A binder for this site on coenzyme PQQ synthesis protein D from Sulfuracidifex has to meet several kinds of chemistry at once. An exposed strand offers backbone hydrogen bonds, a neighbouring helix presents hydrophobic side chains, and the surrounding loops carry carboxylates that are costly to bury without a partner.

The target sequence is: MDFNEMKERKPSKKGEFLDMAEDGQNFIIKLSDDKVFEVHPVAYYVWSLCDGNTSVETIVDKIEEEIKKEPEGSQSEITKDQLIEPVVTILNELEKASLIMF

The starting binder is a nanobody of 123 residues: QVQLVESGGGLAQAGGSLRLSCAASGRTLSSYRMAWFRQPPGKEREFVAAGGGSGYSTYYADSVKGRFTISRDNAKNTVYLQMNSLKPEDTAVYYCAARLEGLVVSLSEFDYWGQGTQVTVSS

Computed backbone of the complex, before any changes:
């Protein structure tokens, strides 16, 4: 699914946070006893925003705002347009894993 | 498609060591999450270790933690399982498994499996 197909959809997350991974960086999400996933921090944040009431376009907006809260290292001008493809990729991977539904 | 072939199994005494190898062909392992599983006699296949690649943590089953080490050599397209302080309970067929890496990675479902190698640990 590309951005134009998903931008107004309001994905709902599935599963629950179980723990941090052993290295302390990645997150563990449990969908069921036999379906457990290791999830990158950015993908976890996107997943956490999928509340069934937030459009994909708004998810991109929220991620842009979080980046702008970093006054030091993010002084380079990252734009909303540069965030679309990464977020779309993450949402498609989450849906493929059944961790969200569109 | 990736093909996986395990080797290095055999007979060991309790307290001994073995090193299992998993050679991959068809594709390089650099894009795959690798794991070892084992099937003890009369029991279901169980997880042993996963990881040994960049970008993902290494995990061990509690029963082998501190005794077994997973590693890989990308130049040789091979994954290893170093098994130290072997116990009779480690007797099993050991399988190498692979799955494509990604931002969201299953810890329990793998797409490619080797044929297995027998490890027997006598008391």
């Amino acid at each position: 699914m590309d951005f134009n197909e998903m931008k107004e959809r309001k994905p709902s997350k599935k599963g629950e946070f179980l723990d941090m991974a052993e290295d302390g960086q990645n997150f563990i999400i449990k969908l069921s006893d036999d379906k457990v996933f290791e999830v990158h921090p950015v993908a976890y944040y996107v997943w956490s925003l999928c509340d069934g009431n937030t459009s994909v376009e708004t998810i991109v907006d929220k991620i842009e705002e979080e980046i702008k809260k970093e006054p030091e290292g993010s002084q380079s001008e990252i734009t909303k347009d540069q965030l679309i493809e990464p977020v779309v990729t993450i949402l498609n991977e989450l849906e493929k894993a059944s961790l969200i539904m569109f | 498609q990736v093909q996986l072939v395990e080797s290095g199994g055999g007979l060991a005494q309790a307290g001994g060591s073995l090193r299992l190898s998993c050679a991959a062909s068809g594709r390089t392992l650099s894009s795959y999450r690798m794991a070892w599983f084992r099937q003890p006699p009369g029991k279901e296949r169980e997880f042993v270790a996963a990881g040994g690649g960049s970008g993902y943590s290494t995990y061990y089953a509690d029963s082998v933690k501190g005794r077994f080490t997973i590693s890989r050599d990308n130049a040789k397209n091979t994954v290893y399982l170093q098994m130290n302080s072997l116990k009779p309970e480690d007797t099993a067929v050991y399988y190498c498994a692979a799955r494509l890496e990604g931002l969201v990675v299953s810890l329990s479902e793998f797409d490619y499996w080797g044929q297995g190698t027998q490890v027997t640990v006598s008391s």

Every structure and binding outcome here comes from prediction, and none from measurement. Residues are numbered sequentially along each chain, not by an antibody scheme.

At the start, the binder's third recognition loop, CDR3, runs alongside the strand, with Leu103, Val105 and Leu107 pairing backbone to backbone with target His40, Glu38 and Val36. Binder Arg33 in CDR1 forms a salt bridge with target Glu38, and Ser57 in CDR2 hydrogen-bonds to target Asp23. Each variant is made from, and compared with, the best design so far, called the working design.

If S108N and E109W are tested together, they should come out about level with the starting design. Binder Ser108 hydrogen-bonds to the backbone of target Asp34, whereas asparagine rests against that residue and bonds to the backbone of target Val36. Binder Glu109 only grazes target Lys35, and tryptophan finds no lasting partner. The exchange seems an even one, and neither replacement is kept.

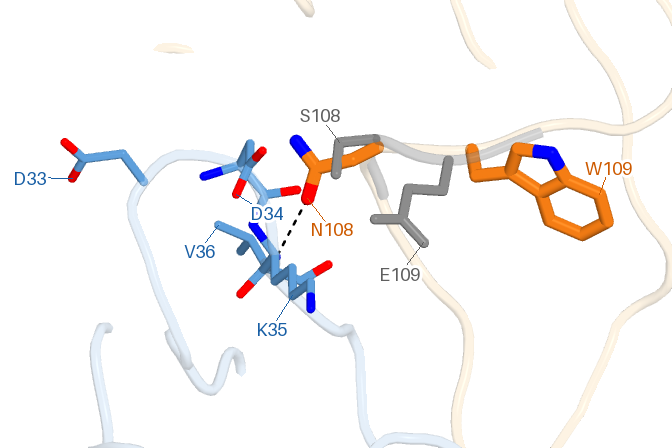
S108N and E109W beside target Asp34, Lys35 and Val36, with old side chains in gray, new ones in orange and target residues in blue. In every panel, a dashed line is a polar contact in that particular model; a bond that most other predictions lack is treated as absent in the text.

The model says that R33Y with L103I greatly strengthens the interface. Binder Tyr33 trades the salt bridge to target Glu38 for a hydrogen bond and packing. Ile103 retains the contacts with target His40 and Ile90, and packs against Glu93 in place of a backbone hydrogen bond. Binder Lys65 also gains a salt bridge to target Asp19. Closer fit may explain the gain, though the credit cannot be divided. Both replacements enter the working design.

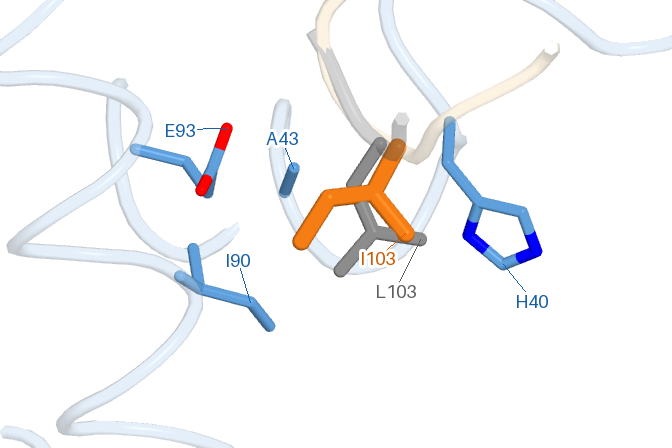
L103I among target His40, Ala43, Ile90 and Glu93.

If the binder takes on S57N and L107E, its engagement will likely be severely impaired. In the working design, Ser57 lies against target Ala21, and Leu107 against target Val36 and Phe37. The variant cannot be placed reliably, so its contacts are unknown. A carboxylate on that hydrophobic surface is a plausible liability, but the larger residue at 57 may also matter.

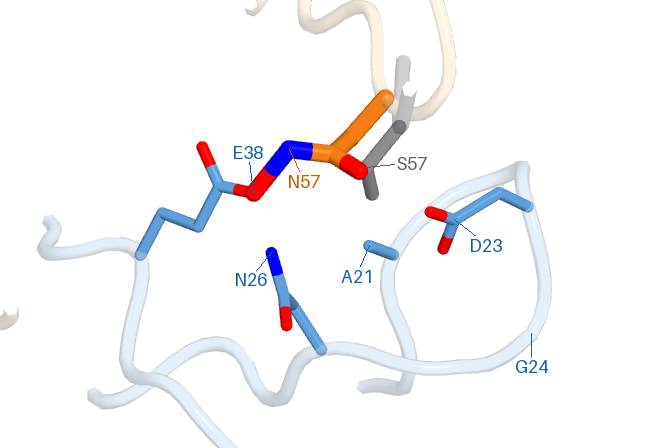
S57N near target Ala21, Asp23, Asn26 and Glu38.

For G55T with I103Y, the predicted consequence for complex formation is little difference. Binder Thr55 brushes target Asn26, where glycine has no stable contact. Tyr103 keeps the partners of isoleucine and reaches target Thr89, while the binder backbone at 103 and 104 hydrogen-bonds to target Glu93. Added contacts need not make a better design, and the pair is set aside.

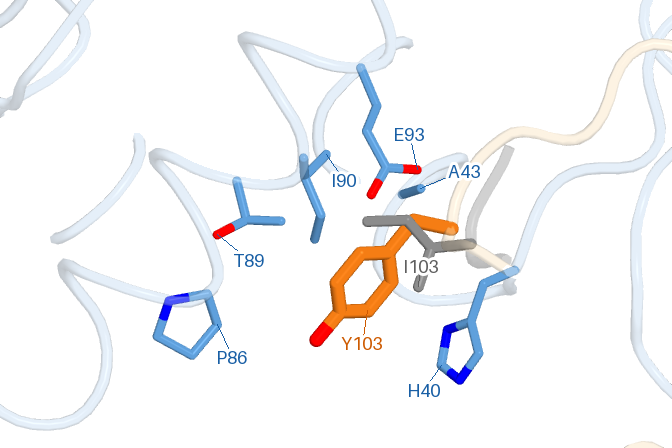
I103Y with target His40, Thr89, Ile90 and Glu93.

By the model's reckoning, the S57R and L107Y variant is a far weaker binder than the working design. No dependable arrangement emerges to replace the packing of binder Ser57 on target Ala21 and of Leu107 on the target strand. Both new side chains are bulkier, which suggests crowding at either position or both.

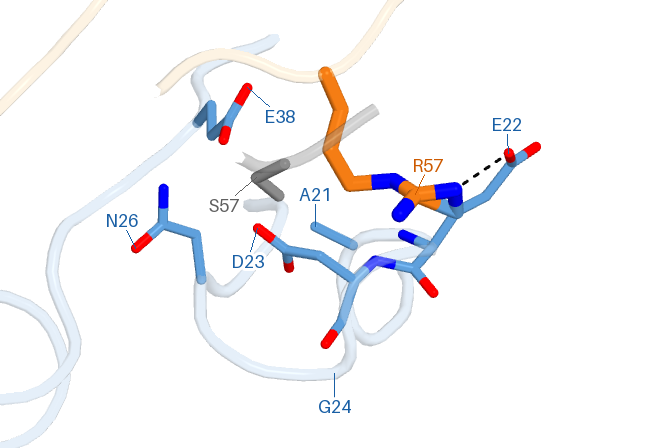
S57R near target Ala21, Glu22, Asp23 and Glu38.

Put to the test, S57T with S106V should fall far behind the working design. The binder's serines sit against target Ala21 and Phe37 respectively, and without them the complex is too uncertain to describe. Both replacements branch at the beta carbon, and even this modest bulk near the backbone may be hard to accommodate.

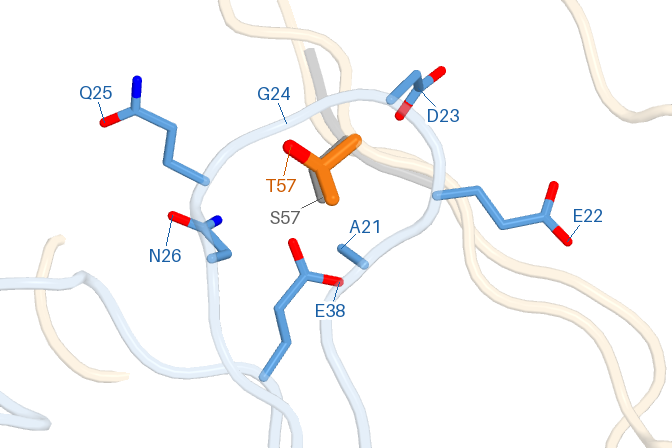
S57T, with the variant laid onto the earlier design's pose, near target Ala21, Asp23, Asn26 and Glu38.

According to the model, T58R with S108T strengthens the interface. Binder Arg58 preserves the backbone pairing with target Glu22 and adds packing and a salt bridge there. Thr108 keeps the hydrogen bond to the backbone of target Asp34 and now packs against Asp34 and Val36, presumably through its extra methyl group. Binder Leu107 also reaches target Ile28. Either replacement could be responsible, and both are carried forward.

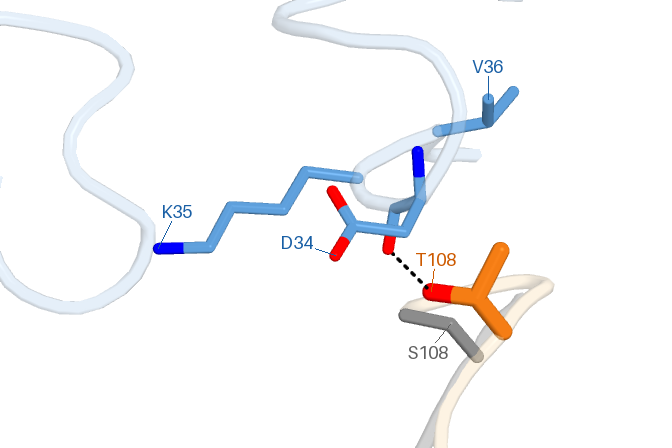
S108T beside target Asp34, Lys35 and Val36.

With V104A and S106G, engagement of the target will likely be much impaired. Binder Val104 ordinarily touches target Phe37 and Leu94, and Ser106 also meets Phe37, but the trimmed loop has no convincing placement. Alanine removes hydrophobic surface and glycine frees the backbone, either of which could unsettle CDR3.

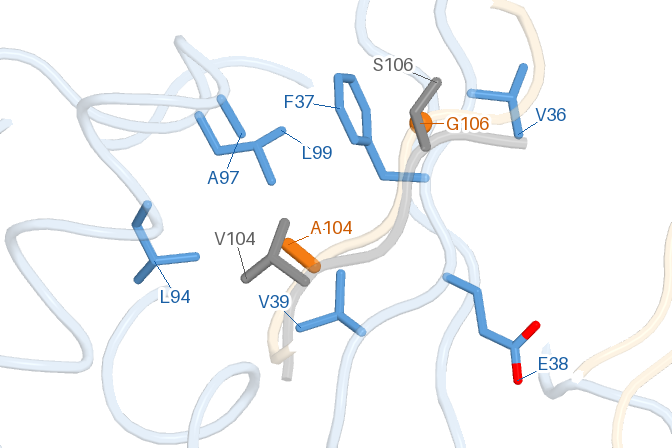
V104A and S106G with target Phe37, Val39 and Leu94.

The computed consequence of G55T alone is a gain in complex formation. Neither glycine nor threonine at this binder position holds a steady contact with the target, so the contacts do not explain the result. Threonine may restrict the shape of CDR2. It joins the working design, although it brings no net benefit in the earlier variant with I103Y.

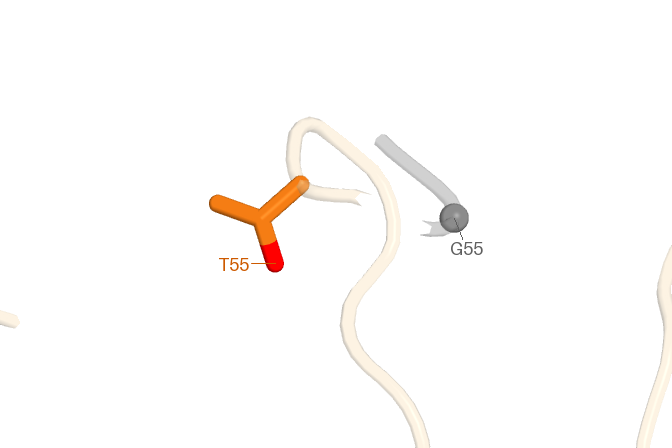
G55T, with the old binder laid onto the new pose and no target residue close enough to draw.

A test of V104I with L107F should place it behind the working design. Binder Ile104 adds target Val39 and Glu93 to the partners of valine, Phe37 and Leu94. However, Phe107 loses the contact that leucine makes with target Phe37, and binder Thr108 no longer packs against target Val36. The larger side chains may disturb how the loop sits along the strand.

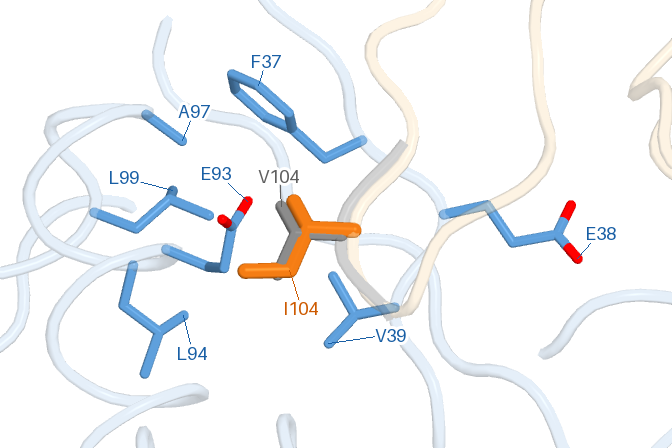
V104I among target Phe37, Val39, Glu93 and Leu94.

The model finds that Y33P with S57T weakens the interface greatly. Proline gives up the hydrogen bond and packing of binder Tyr33 on target Glu38. Thr57 keeps the bond that serine now makes to Glu38 and packs against it and target Ala21, but loses a backbone bond to target Asp23. Binder Arg58 also loses its pairing with target Glu22, and binder Tyr59 shifts from target Asp19 and Ile28 to Val36, suggesting that CDR2 is displaced.

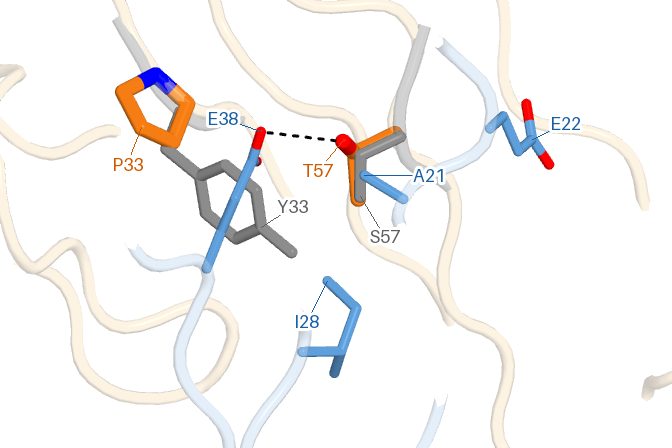
S57T and Y33P, with the old binder laid onto the new pose, near target Ala21, Glu22, Ile28 and Glu38.

If the binder acquires R58N and T108W, its engagement is expected to suffer badly. By this stage Arg58 holds target Glu22 only through the backbone, while Thr108 fits against target Asp34 and Val36. The variant gives no trustworthy complex. An indole may be too large for the space that threonine fills, though losing arginine could also contribute.

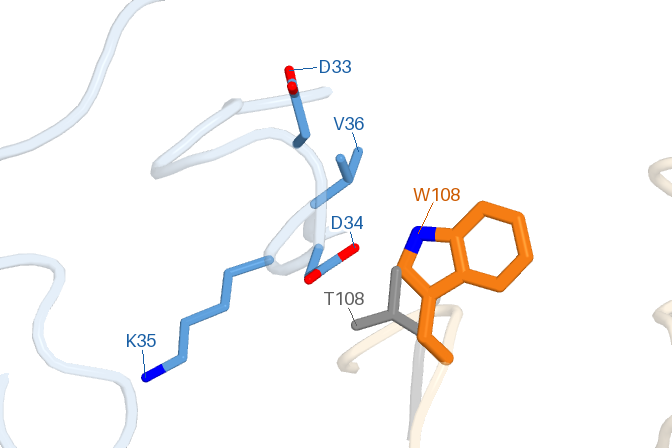
T108W beside target Asp33, Asp34, Lys35 and Val36.

For T108A, the modelled effect on complex formation is a loss. Alanine cannot make the hydroxyl's bond to the backbone of target Asp34, and it only skims Asp34 and Val36. Binder Leu107 also loses its packing against target Ile28 and Glu38. This isolated replacement suggests that Thr108 both grips the target and steadies its neighbour, and threonine stays.

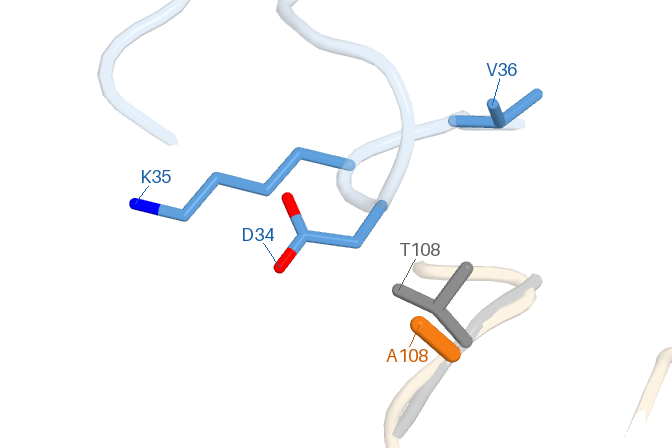
T108A next to target Asp34, Lys35 and Val36.

As the model judges it, the E101D and L107V variant is a stronger binder than the working design. Binder residue 101 has no lasting target contact in either form. Val107 gives up target Ile28 but retains the backbone pairing and the packing along target Val36, Phe37 and Glu38. Binder Gly102 gains a backbone bond to target His40, and Val105 now packs against target Glu38. The loop may seat better, outweighing a new approach of like charges between binder Asp62 and target Asp19. Both replacements are kept, their separate effects unknown.

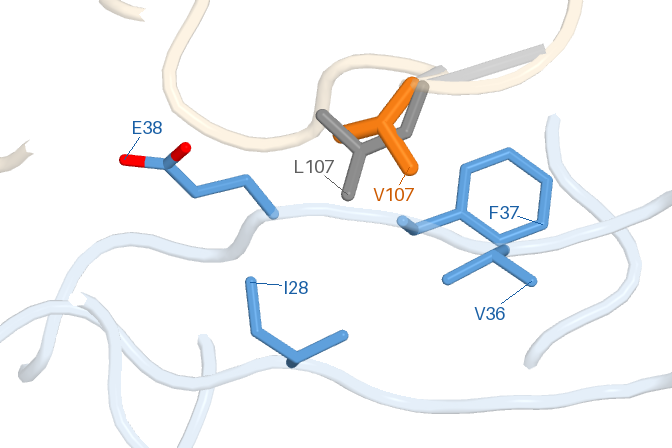
L107V with target Ile28, Val36, Phe37 and Glu38.

If Y56F and V104T are tested, the variant should trail the working design by a wide margin. Binder Tyr56 only grazes target Glu22 and Asp23, whereas Val104 nestles against target Val39, Glu93 and Leu94. No reliable structure shows the new contacts. Threonine has nearly the shape of valine, so a hydroxyl in largely nonpolar surroundings is a reasonable suspect, though Y56F is not excluded.

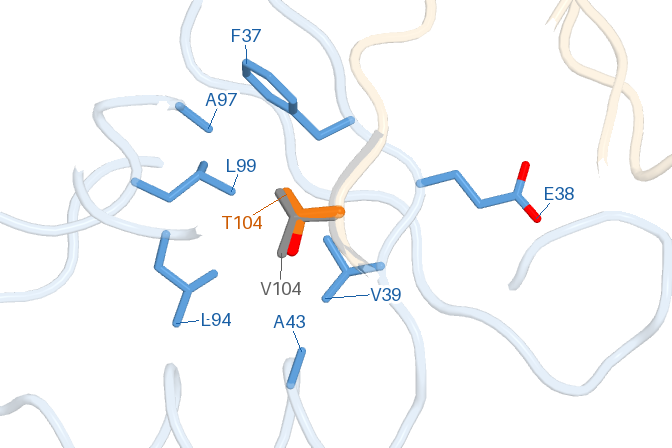
V104T among target Phe37, Val39, Leu94 and Leu99.

The model says that S106K sharply weakens the interface. Lysine still meets target Phe37, as serine does, and also packs against target Lys35. Meanwhile binder Val104 and Val105 lose their packing on target Glu93 and Glu38 respectively. With no second replacement involved, a likely reading is that the long side chain shifts the neighbouring stretch of CDR3.

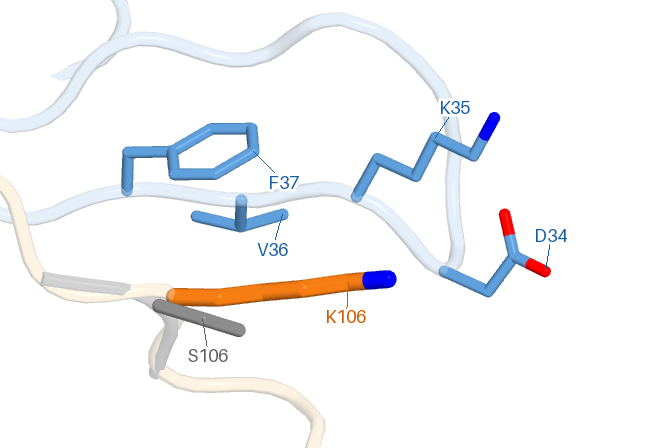
S106K beside target Asp34, Lys35 and Phe37.

Should the binder take on R58T and I103Y, its engagement will likely be greatly impaired. Thr58 preserves the backbone pairing with target Glu22, and Tyr103 again adds target Thr89 and a backbone bond to Glu93, but binder Gly102 loses its bond to target His40. The contacts do not readily explain so large a drop. Because I103Y also appears in a neutral variant, the loss of Arg58 or the changed background may matter.

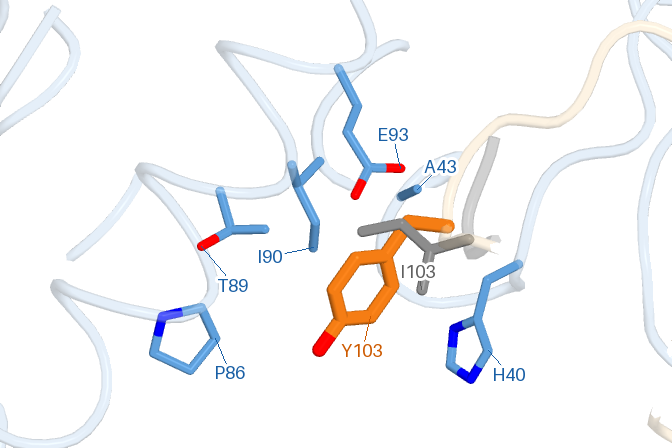
I103Y near target His40, Pro86, Thr89, Ile90 and Glu93.

The predicted consequence of Y33K with Y56H is a loss in complex formation. Binder Lys33 forms a salt bridge to target Glu38 in place of tyrosine's hydrogen bond and packing, while His56 remains peripheral, just touching target Asp23. Binder Val107 loses its packing on Glu38, and Gly102 its bond to target His40. Charge pairing may be worth less here than a fitted ring, although Y56H could share the cost.

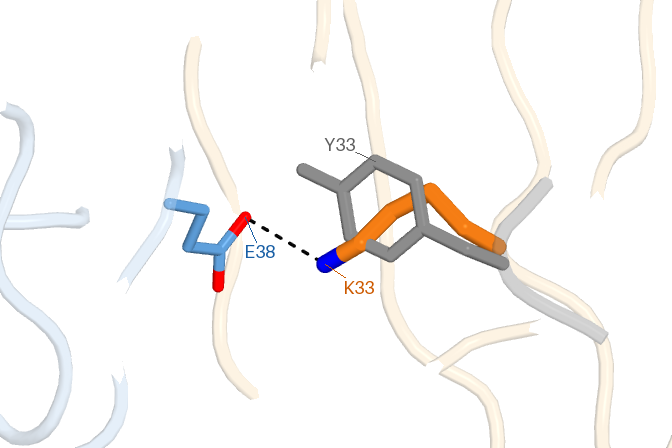
Y33K beside target Glu38.

By the model's reckoning, the I103L and S106R variant binds far more weakly than the working design. Leucine loses the packing of binder Ile103 on target Glu93. Arg106 keeps target Phe37 and adds packing on Lys35, plus a salt bridge and hydrogen bond to Asp34. Yet binder Gly102 loses its bond to target His40, and Val105 its packing on target Glu38. As with lysine, a long side chain at 106 seems to gain contacts at its neighbours' expense.

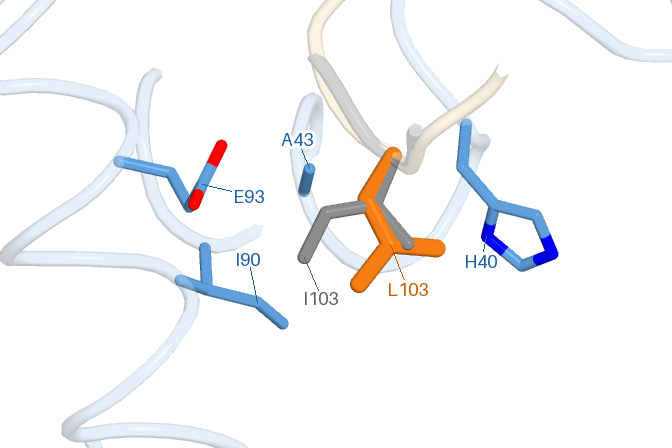
I103L among target His40, Ala43, Ile90 and Glu93.

The best design overall carries R33Y, G55T, T58R, E101D, L103I, L107V and S108T. It is predicted to bind far better than the starting nanobody, with a confidently modelled interface.

Its sequence is: QVQLVESGGGLAQAGGSLRLSCAASGRTLSSYYMAWFRQPPGKEREFVAAGGGSTYSRYYADSVKGRFTISRDNAKNTVYLQMNSLKPEDTAVYYCAARLDGIVVSVTEFDYWGQGTQVTVSS

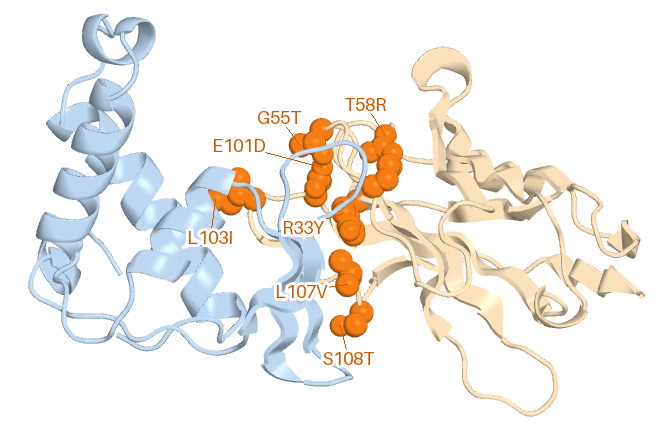
The final complex, with the target in pale blue, the binder in pale orange and side chains that differ from the start as orange spheres.

The predictions favor a binder whose CDR3 pairs its backbone with target Val36, Glu38 and His40 and carries compact side chains. That means isoleucine at 103 and valine at 104 against the target helix, valines at 105 and 107 along the strand, and serine at 106 against target Phe37. Threonine at 108 supplies both a hydrogen bond and packing at target Asp34. Outside CDR3, they favor tyrosine at 33 against target Glu38, serine at 57, arginine at 58 beside target Glu22, and threonine at 55, which helps without steady contact. Only the preferences at 55, 106 and 108 rest on single replacements; the others tested are inferred from pairs.

The changes to avoid, on the same evidence, are long basic side chains at 106, aromatic or acidic ones at 107, anything larger than serine at 57, departures from valine at 104, and alanine or tryptophan at 108. Against this target, an added contact or salt bridge is not expected to repay a disturbance of the fit between CDR3 and the strand.